# Mutating a minibinder against a Frigoribacterium single-stranded DNA-binding protein

Target sequence: MGHIIREGAVTACGRVVLDDPAYVSVEVTCGDDEFGEPPRGSTVYRVGITGRAAVVVAELWRPEAPVLLLFAGRYVVRHEPTDGRIHHEVEADYVGLLFDDRRLERIGGGRSPE

Starting binder: SKEEIKEEMAREIERRVNRVMERLKREGRLSPDEERKLKRRVEEVKRAVRESLKKARRAIGQLLLDGKDDELADELDKLYRKYREKLR

Folding the sequences together gives this model.
């Protein structure tokens, strides 16, 4: 299992386990295309976030206002035996907030900022 | 013993998740597919508890992502903290 770096929209956020350190599991939806093109597909990563970053992401996230997240960490592919699906899991050792209205607009639609 | 405490933790987690699942079923907010998925997650948490508290925390976090319920999150957080103290 390798180390990956990806960016995407947090499209689901679990509750923070208020432990030392804090922990949250999120789903980050990452486009398969590079910048400048409409996305043709996406991959969902289940990202485990530890520490103060977990609290911050969970506080900022809202269903109607997804957070853009850069994450890096250990990547594991798991095969779920009950439904046969493949799960992309990352235990993050780095997360960063991204503010890119152009990318958010391409994922969500609108293109005419005035 | 630590094994007995871990078995108690696993039973308590299962009991609390089952209670929430029964409530959600009564409210019409839990499909059969969702129920099967949560039951599977409970088994994953039980196995993780036997291995380590770190693995238990991870499995609980994934369970709470699948089963988004504030009562469940609060109960499992309290249980995790309780047994962390008992296991040191």
């Amino acid at each position: 299992m390798g180390h990956i770096i990806r960016e995407g929209a947090v499209t689901a956020c679990g509750r923070v386990v208020l432990d030392d350190p804090a922990y949250v599991s999120v789903e980050v939806t990452c486009g398969d295309d590079e910048f400048g093109e409409p996305p043709r597909g996406s991959t969902v990563y289940r990202v485990g976030i530890t520490g103060r970053a977990a609290v911050v992401v969970a506080e900022l996230w809202r269903p109607e206002a997804p957070v853009l997240l850069l994450f890096a960490g250990r990547y594991v592919v798991r095969h779920e035996p009950t439904d046969g699906r493949i799960h992309h899991e990352v235990e993050a050792d780095y997360v960063g907030l991204l503010f890119d209205d152009r990318r958010l607009e391409r994922i969500g639609g609108g293109r005419s900022p005035e | 013993s630590k094994e007995e405490i871990k078995e108690e933790m696993a039973r308590e987690i299962e009991r609390r998740v089952n209670r929430v699942m029964e409530r959600l079923k009564r409210e019409g907010r839990l499909s059969p597919d969702e129920e099967r998925k949560l039951k599977r997650r409970v088994e994953e948490v039980k196995r993780a508890v036997r291995e380590s508290l770190k693995k238990a925390r991870r499995a609980i976090g994934q369970l709470l992502l699948d089963g988004k319920d504030d009562e469940l999150a609060d109960e499992l957080d309290k249980l995790y903290r309780k047994y962390r103290e008992k296991l040191r």

All structures and binding effects described here are computed predictions, not measurements.

## Asp77 to Asn

Binder Asp77 lies in helix 4 of a starting design that has no reliable docking position. If it becomes Asn, the starting design is predicted to be far outperformed, and this variant becomes the template for further mutations. Asn77 hydrogen-bonds to the backbone of target Val16 and Leu18 and packs against Val17 and Leu18. An amide can donate as well as accept hydrogen bonds, which probably suits this loop better than a carboxylate.

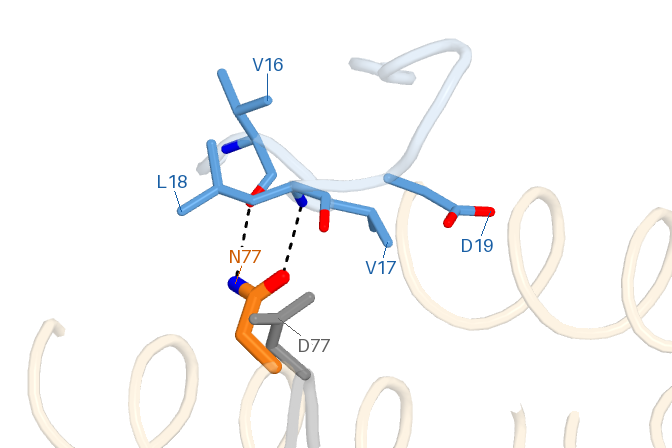
Asp77 to Asn beside target Val16 to Asp19, with the old side chain gray, the new one orange and target residues blue. Each close-up shows one of several predicted models, with close polar atoms joined by dashes; the text counts only contacts that most of the models share.

## Arg40 to Gly, Leu65 to Val

Binder Arg40 grazes target Glu80 and Thr82, while Leu65, in helix 3, covers target Ala12, Cys13, Gly14, Ser25, Val26 and Arg46. There is reason to expect weaker binding, so the template stays. Val65 reaches only Ala12, Gly14 and Ser25, suggesting it is too short, though Gly40 may also destabilize helix 2.

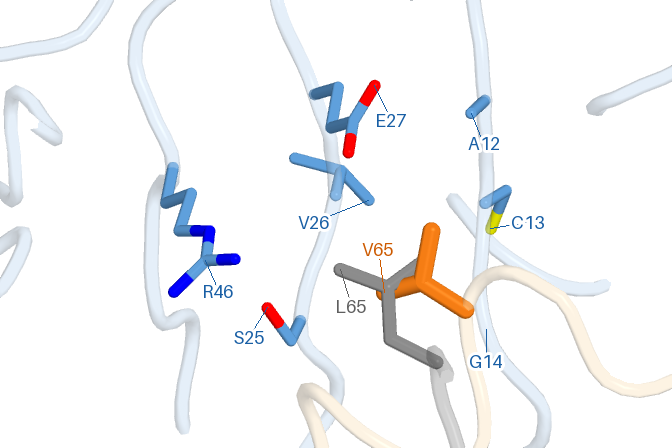
Leu65 to Val near target Ala12, Gly14 and Ser25.

## Asn77 to Glu

Binder Asn77 holds the backbone of target Val16 and Leu18. With Glu there, the binder is predicted to bind far less tightly, and Asn stays. No dependable complex forms, plausibly because Glu, like Asp, has no side-chain hydrogen to donate.

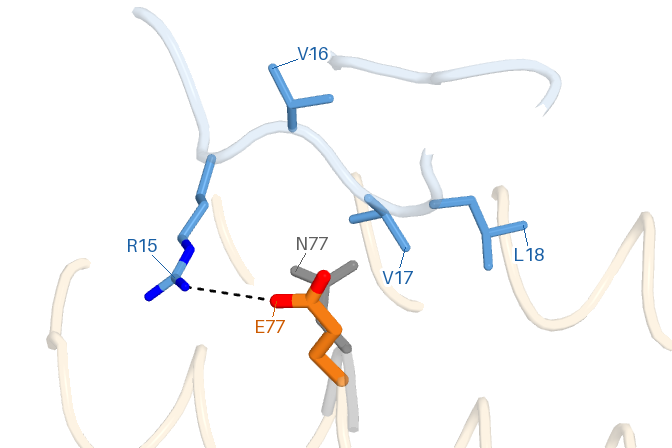
Asn77 to Glu beside target Arg15 to Leu18.

## Gln62 to Glu, Leu65 to Met, Asn77 to His

Binder Gln62 makes a backbone hydrogen bond with target Arg46, Leu65 covers the patch around target Gly14, and Asn77 holds the loop. For predicted binding, the combination is very harmful and is dropped. Docking becomes uncertain, perhaps from losing Asn77, although the three mutations cannot be separated.

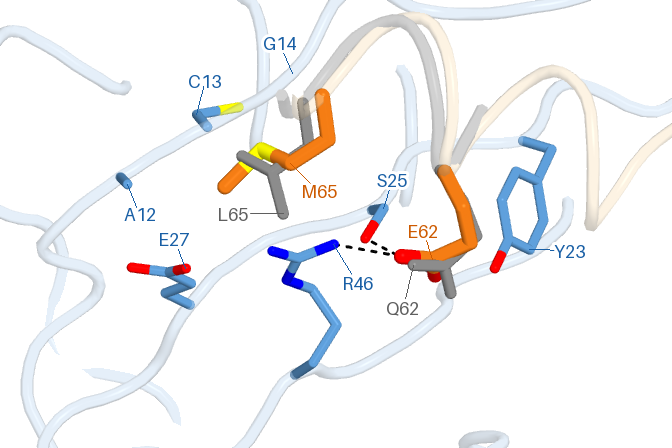
Leu65 to Met and Gln62 to Glu near target Gly14, Tyr23 and Arg46.

## Leu65 to Phe, Tyr80 to Phe, Arg84 to Lys

Binder Leu65 covers the target's Gly14 patch. In helix 4, Tyr80 hydrogen-bonds to target Asp19 and Arg84 forms a salt bridge with it. This variant is the stronger predicted binder and becomes the template. Phe65 extends the packing to target Glu27, Phe80 rests on Asp19, and Lys84 keeps the bridge. Binder Gln62 trades its backbone bond with Arg46 for a bond to target Tyr23. A broad ring may cover the patch better, but no mutation is isolated.

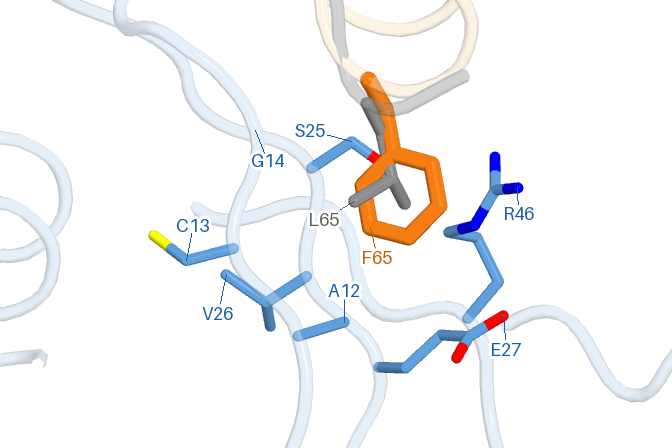
Leu65 to Phe near target Gly14, Ser25 and Glu27.

## Ile60 to Phe, Leu64 to Gly

In helix 3, binder Ile60 packs against target Val17 and Leu64 against Arg15. If both change, the template is predicted to remain much the better binder. The variant has no trustworthy placement. Phe may crowd Val17, while Gly removes packing and may loosen the helix.

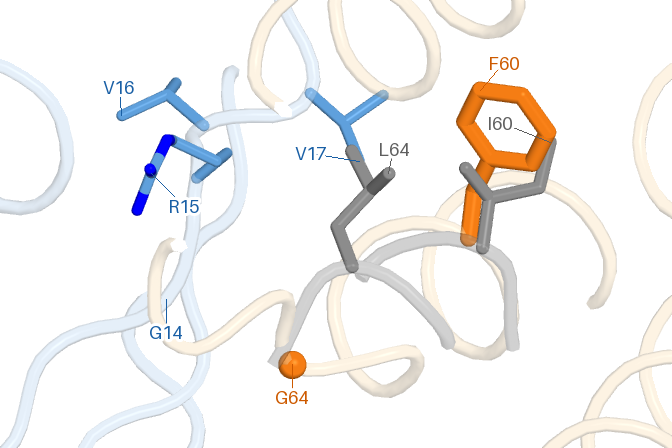
Leu64 to Gly and Ile60 to Phe, laid onto the template's pose near target Arg15 and Val17.

## Arg40 to Ile, Arg57 to Asn, Phe65 to Leu

Binder Arg40 has no lasting contact, and Phe65 covers the target's Gly14 patch. Arg57, in helix 3, touches target Val17 and Tyr23, pairs with Asp19 and bonds to the Pro21 backbone. There is reason to expect much weaker binding, so the template stands. Ile40 touches target Thr82, Leu65 loses Glu27, and Asn57 keeps only a hydrogen bond to Asp19. Since Leu65 served in an earlier template, the lost reach and charge at 57 seem the larger cost.

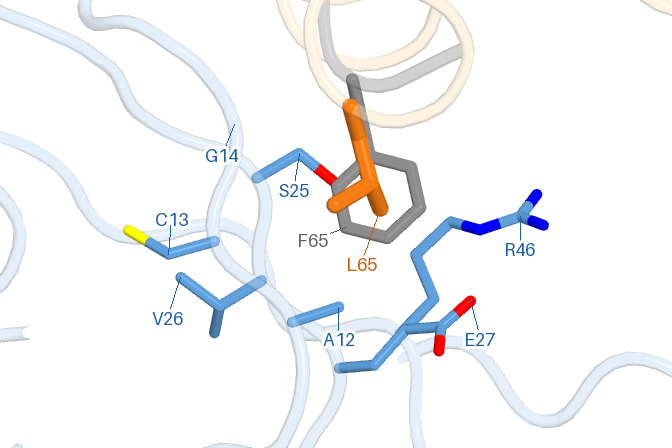
Phe65 to Leu near target Gly14, Ser25 and Glu27.

## Ile60 to Phe, Asp70 to Asn, Ala73 to Glu

Binder Ile60 touches target Val17. In helix 4, Asp70 pairs with target Arg15 and Ala73 packs against it. With these mutations, the binder appears in the prediction to bind far less tightly, and none is kept. No reliable complex emerges, possibly from crowding at 60 or 73, or from neutralizing Asp70.

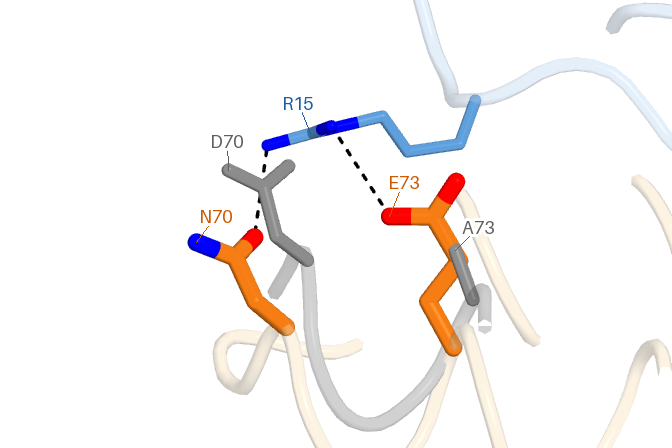
Ala73 to Glu and Asp70 to Asn beside target Arg15.

## Asn77 to Thr, Lys84 to His

Binder Asn77 bonds to the target loop's backbone, and Lys84 pairs with target Asp19. For predicted binding, these mutations are very harmful and are discarded. Thr77 merely packs on Leu18, His84 makes no lasting contact, and binder Arg57 also loses Asp19. Both replacements probably lack the reach for the original bonds.

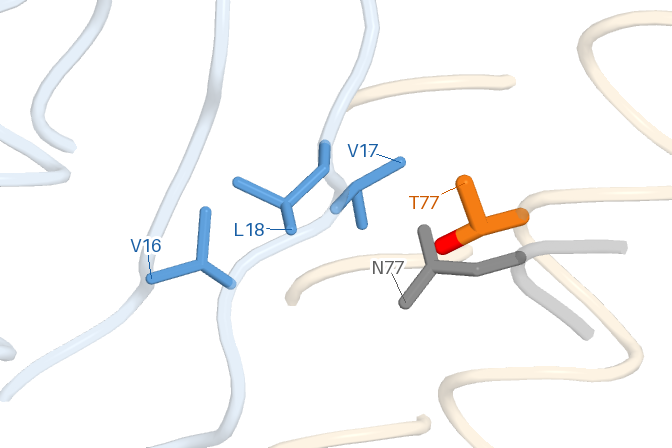
Asn77 to Thr beside target Val16, Val17 and Leu18.

## Leu64 to Tyr, Phe80 to Tyr

Binder Leu64 lies against target Arg15, and Phe80 against Asp19. The variant is by far the weaker predicted binder, leaving the template unchanged. Its docking is unresolved. An earlier template accommodated Tyr80, so the bulk of Tyr64 is the likelier cause.

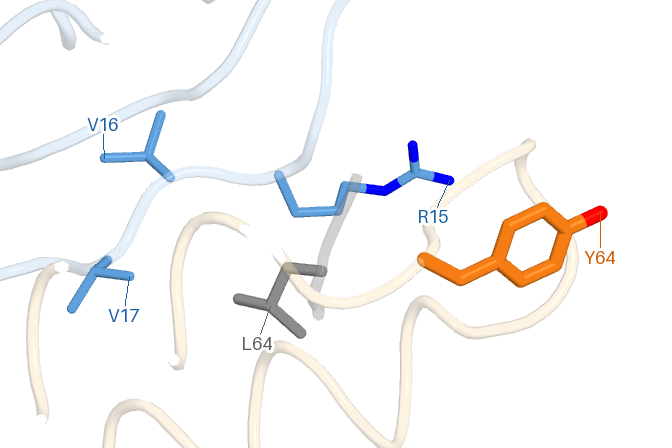
Leu64 to Tyr, laid onto the template's pose near target Arg15 to Val17.

## Arg19 to Glu, Arg57 to Lys

Binder Arg19, in helix 1, has no steady partner on the target, whereas Arg57 touches target Val17, Asp19, Pro21 and Tyr23. If both mutations go ahead, the template is predicted to be outperformed, and the variant replaces it. Binder Glu19 also stays clear of the target. Lys57 keeps the salt bridge and backbone bond, giving up only the packing on Pro21. These contacts do not explain the gain.

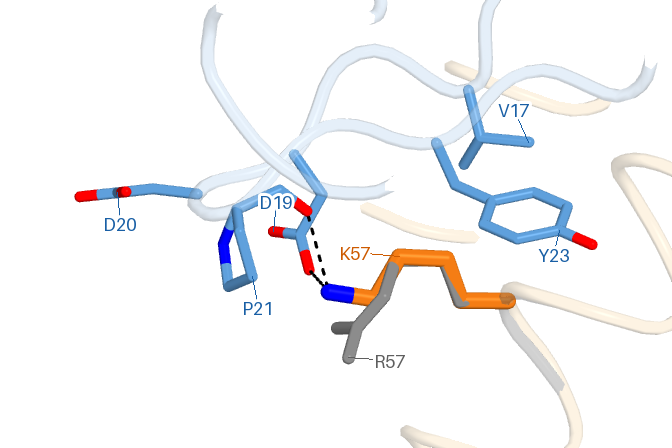
Arg57 to Lys near target Asp19, Pro21 and Tyr23.

## Arg58 to Gln, Leu64 to Tyr, Asn77 to Glu

Binder Arg58 packs on target Tyr23, Leu64 packs on Arg15 and bonds to it backbone to backbone, and Asn77 holds the loop. There is reason to expect far weaker binding, so the template stays. No convincing complex forms, as with Glu77 alone, which may be explanation enough.

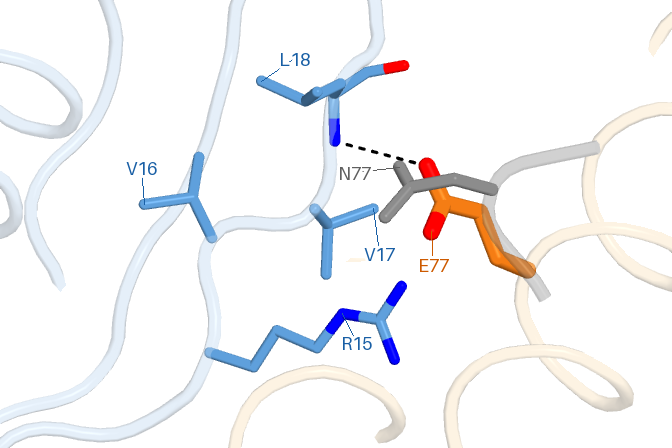
Asn77 to Glu beside target Arg15 to Leu18.

## Phe65 to Tyr, Asp69 to Lys, Phe80 to Tyr

Binder Phe65 covers the target's Gly14 patch, loop residue Asp69 brushes target Arg15, and Phe80 rests on Asp19. With these mutations, modelled binding is less tight, and the template is retained. Tyr65 hydrogen-bonds to Glu27 but loses Cys13 and Arg46, while Tyr80 bonds to Asp19 and adds Val17. Lys69 packs on Gly14 and Arg15, where like charges may help offset the new bonds.

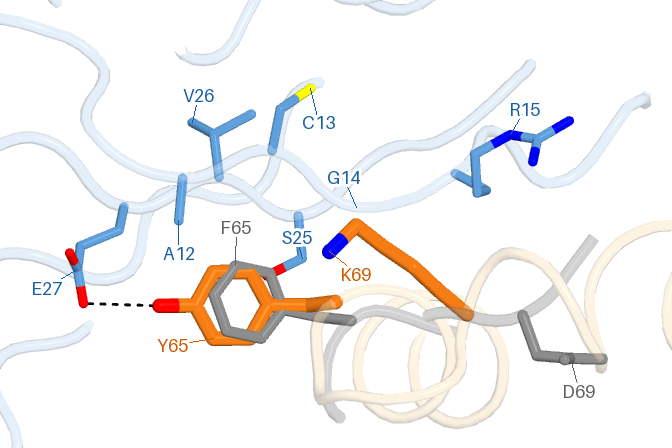
Phe65 to Tyr and Asp69 to Lys near target Gly14, Arg15 and Glu27.

## Lys68 to Ser

Binder Lys68, in the loop between helices 3 and 4, only skims target Cys13, Gly14 and Arg15. For predicted binding, Ser is essentially inconsequential and is not adopted. It hydrogen-bonds to Arg15, but a bond at the rim may be worth little more than one to water.

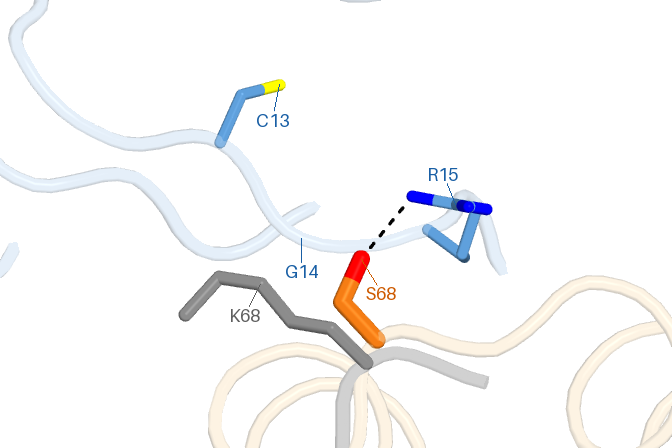
Lys68 to Ser beside target Cys13, Gly14 and Arg15.

## Ala73 to Gly, Phe80 to His, Lys84 to Glu

Binder Ala73 touches target Arg15, while Phe80 and Lys84 meet target Asp19. This variant is much the weaker predicted binder and is set aside. It finds no settled position. Glu84 plausibly repels Asp19, and Gly73 may weaken helix 4.

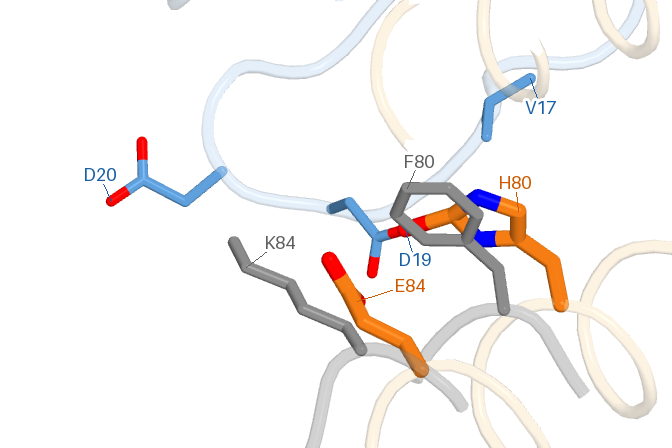
Lys84 to Glu and Phe80 to His near target Val17, Asp19 and Asp20.

## Asp66 to Tyr, Asn77 to Lys, Phe80 to Tyr

Binder Asp66 pairs with target Arg46, Asn77 holds the loop, and Phe80 touches target Asp19. If all three change, the template is predicted to remain far better. Docking is again uncertain. Tyr66 cannot form the salt bridge, and Lys77, though a hydrogen-bond donor, probably cannot reproduce the short amide's geometry.

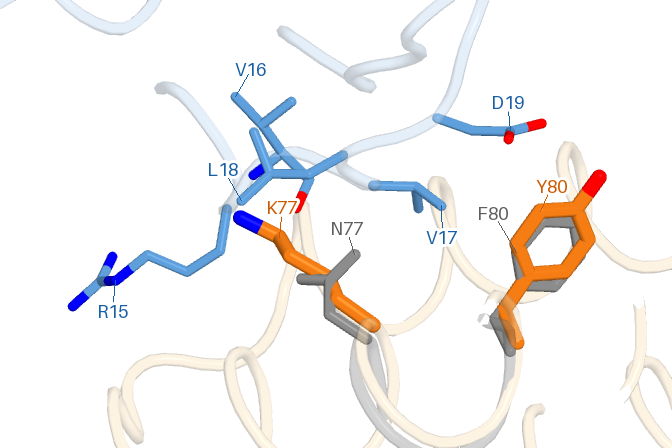
Asn77 to Lys and Phe80 to Tyr, laid onto the template's pose near target Arg15 to Asp19.

## Arg58 to Thr, Ile60 to Leu

Binder Arg58 packs against target Tyr23, and Ile60 against Val17. There is reason to expect about the same binding, so the template stays. Thr58 still touches Tyr23, Leu60 only grazes Val17, and the bridge from binder Asp66 to target Arg46 disappears. These contacts seem to allow some latitude.

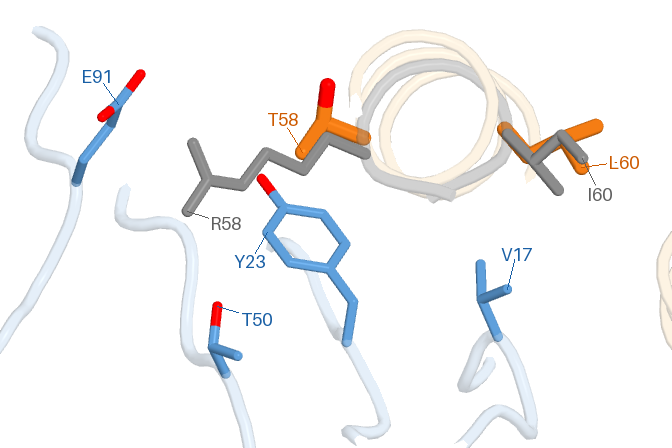
Arg58 to Thr and Ile60 to Leu near target Val17 and Tyr23.

## Gln62 to His, Lys68 to Asp

Binder Gln62 hydrogen-bonds to target Tyr23, Ser25 and Arg46, while Lys68 skims Cys13 to Arg15. With both mutations, modelled binding is about as tight, and neither is carried forward. His62 loses Tyr23 but keeps the other bonds and packs on Arg46, and Asp68 pairs with Arg15. The changes may each be minor, or may cancel.

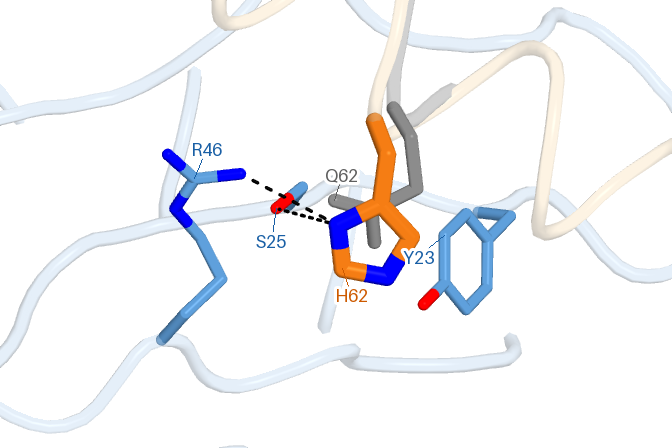
Gln62 to His beside target Tyr23, Ser25 and Arg46.

## Arg41 to Glu, Lys57 to Glu, Phe65 to Tyr

Binder Arg41 sits near the like-charged target Arg46, Lys57 pairs with target Asp19, and Phe65 covers the Gly14 patch. For predicted binding, the combination is very harmful and is dropped. No reliable complex remains. An earlier variant docked with Tyr65, so repulsion between Glu57 and Asp19 is the leading suspect.

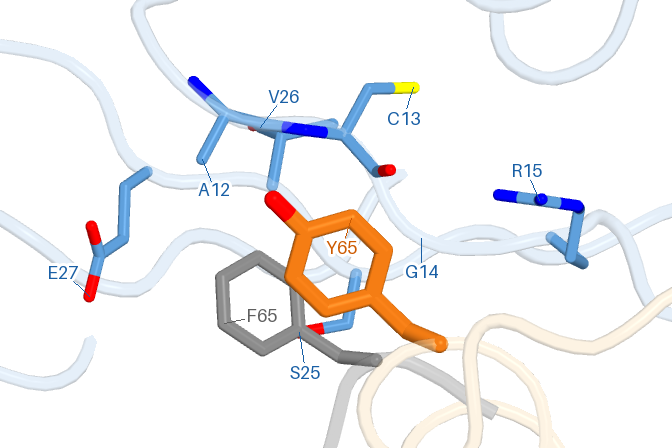
Phe65 to Tyr, laid onto the template's pose near target Gly14, Ser25 and Glu27.

## The best design

The best design carries Arg19 to Glu, Arg57 to Lys, Leu65 to Phe, Asp77 to Asn, Tyr80 to Phe and Arg84 to Lys. It docks confidently and is predicted to bind far better than the start.

Final binder: SKEEIKEEMAREIERRVNEVMERLKREGRLSPDEERKLKRRVEEVKRAVRESLKKAKRAIGQLLFDGKDDELADELNKLFRKYKEKLR

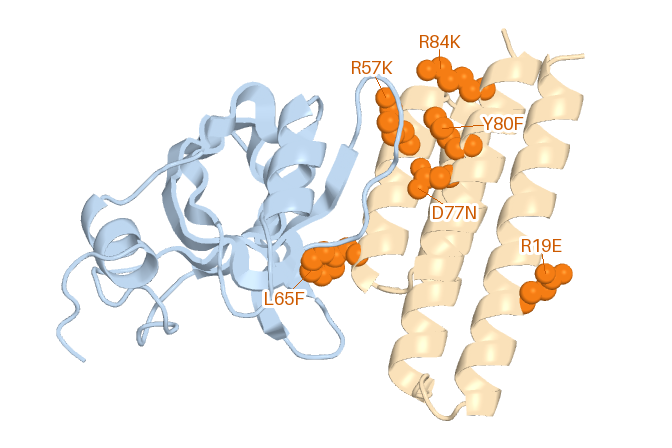
The whole complex, with the target pale blue, the binder pale orange and side chains that differ from the start as orange spheres.

## What this target wants

The predictions favor helices 3 and 4 lying along the target's Gly14 to Pro21 loop and neighboring strands. The clearest preference is for Asn at binder position 77, whose neutral amide bonds to the loop backbone. Evidence for the other main contacts comes from combined mutations. It favors Phe65 over the target's Gly14 patch, long positive side chains at 57 and 84 for target Asp19, and Phe80 packed against that same residue. Aliphatic residues at 60 and 64 suit target Val17 and Arg15, with Ala73 and acidic Asp70 also meeting Arg15. Gln or His at 62 bonds to target Ser25 and Arg46, while 58 and 68 appear tolerant.

The predictions argue against replacing Asn77, placing acids opposite target Asp19, shrinking residue 65, or putting aromatic rings at 60 or 64. An extra hydrogen bond or salt bridge at the rim does not by itself promise tighter predicted binding.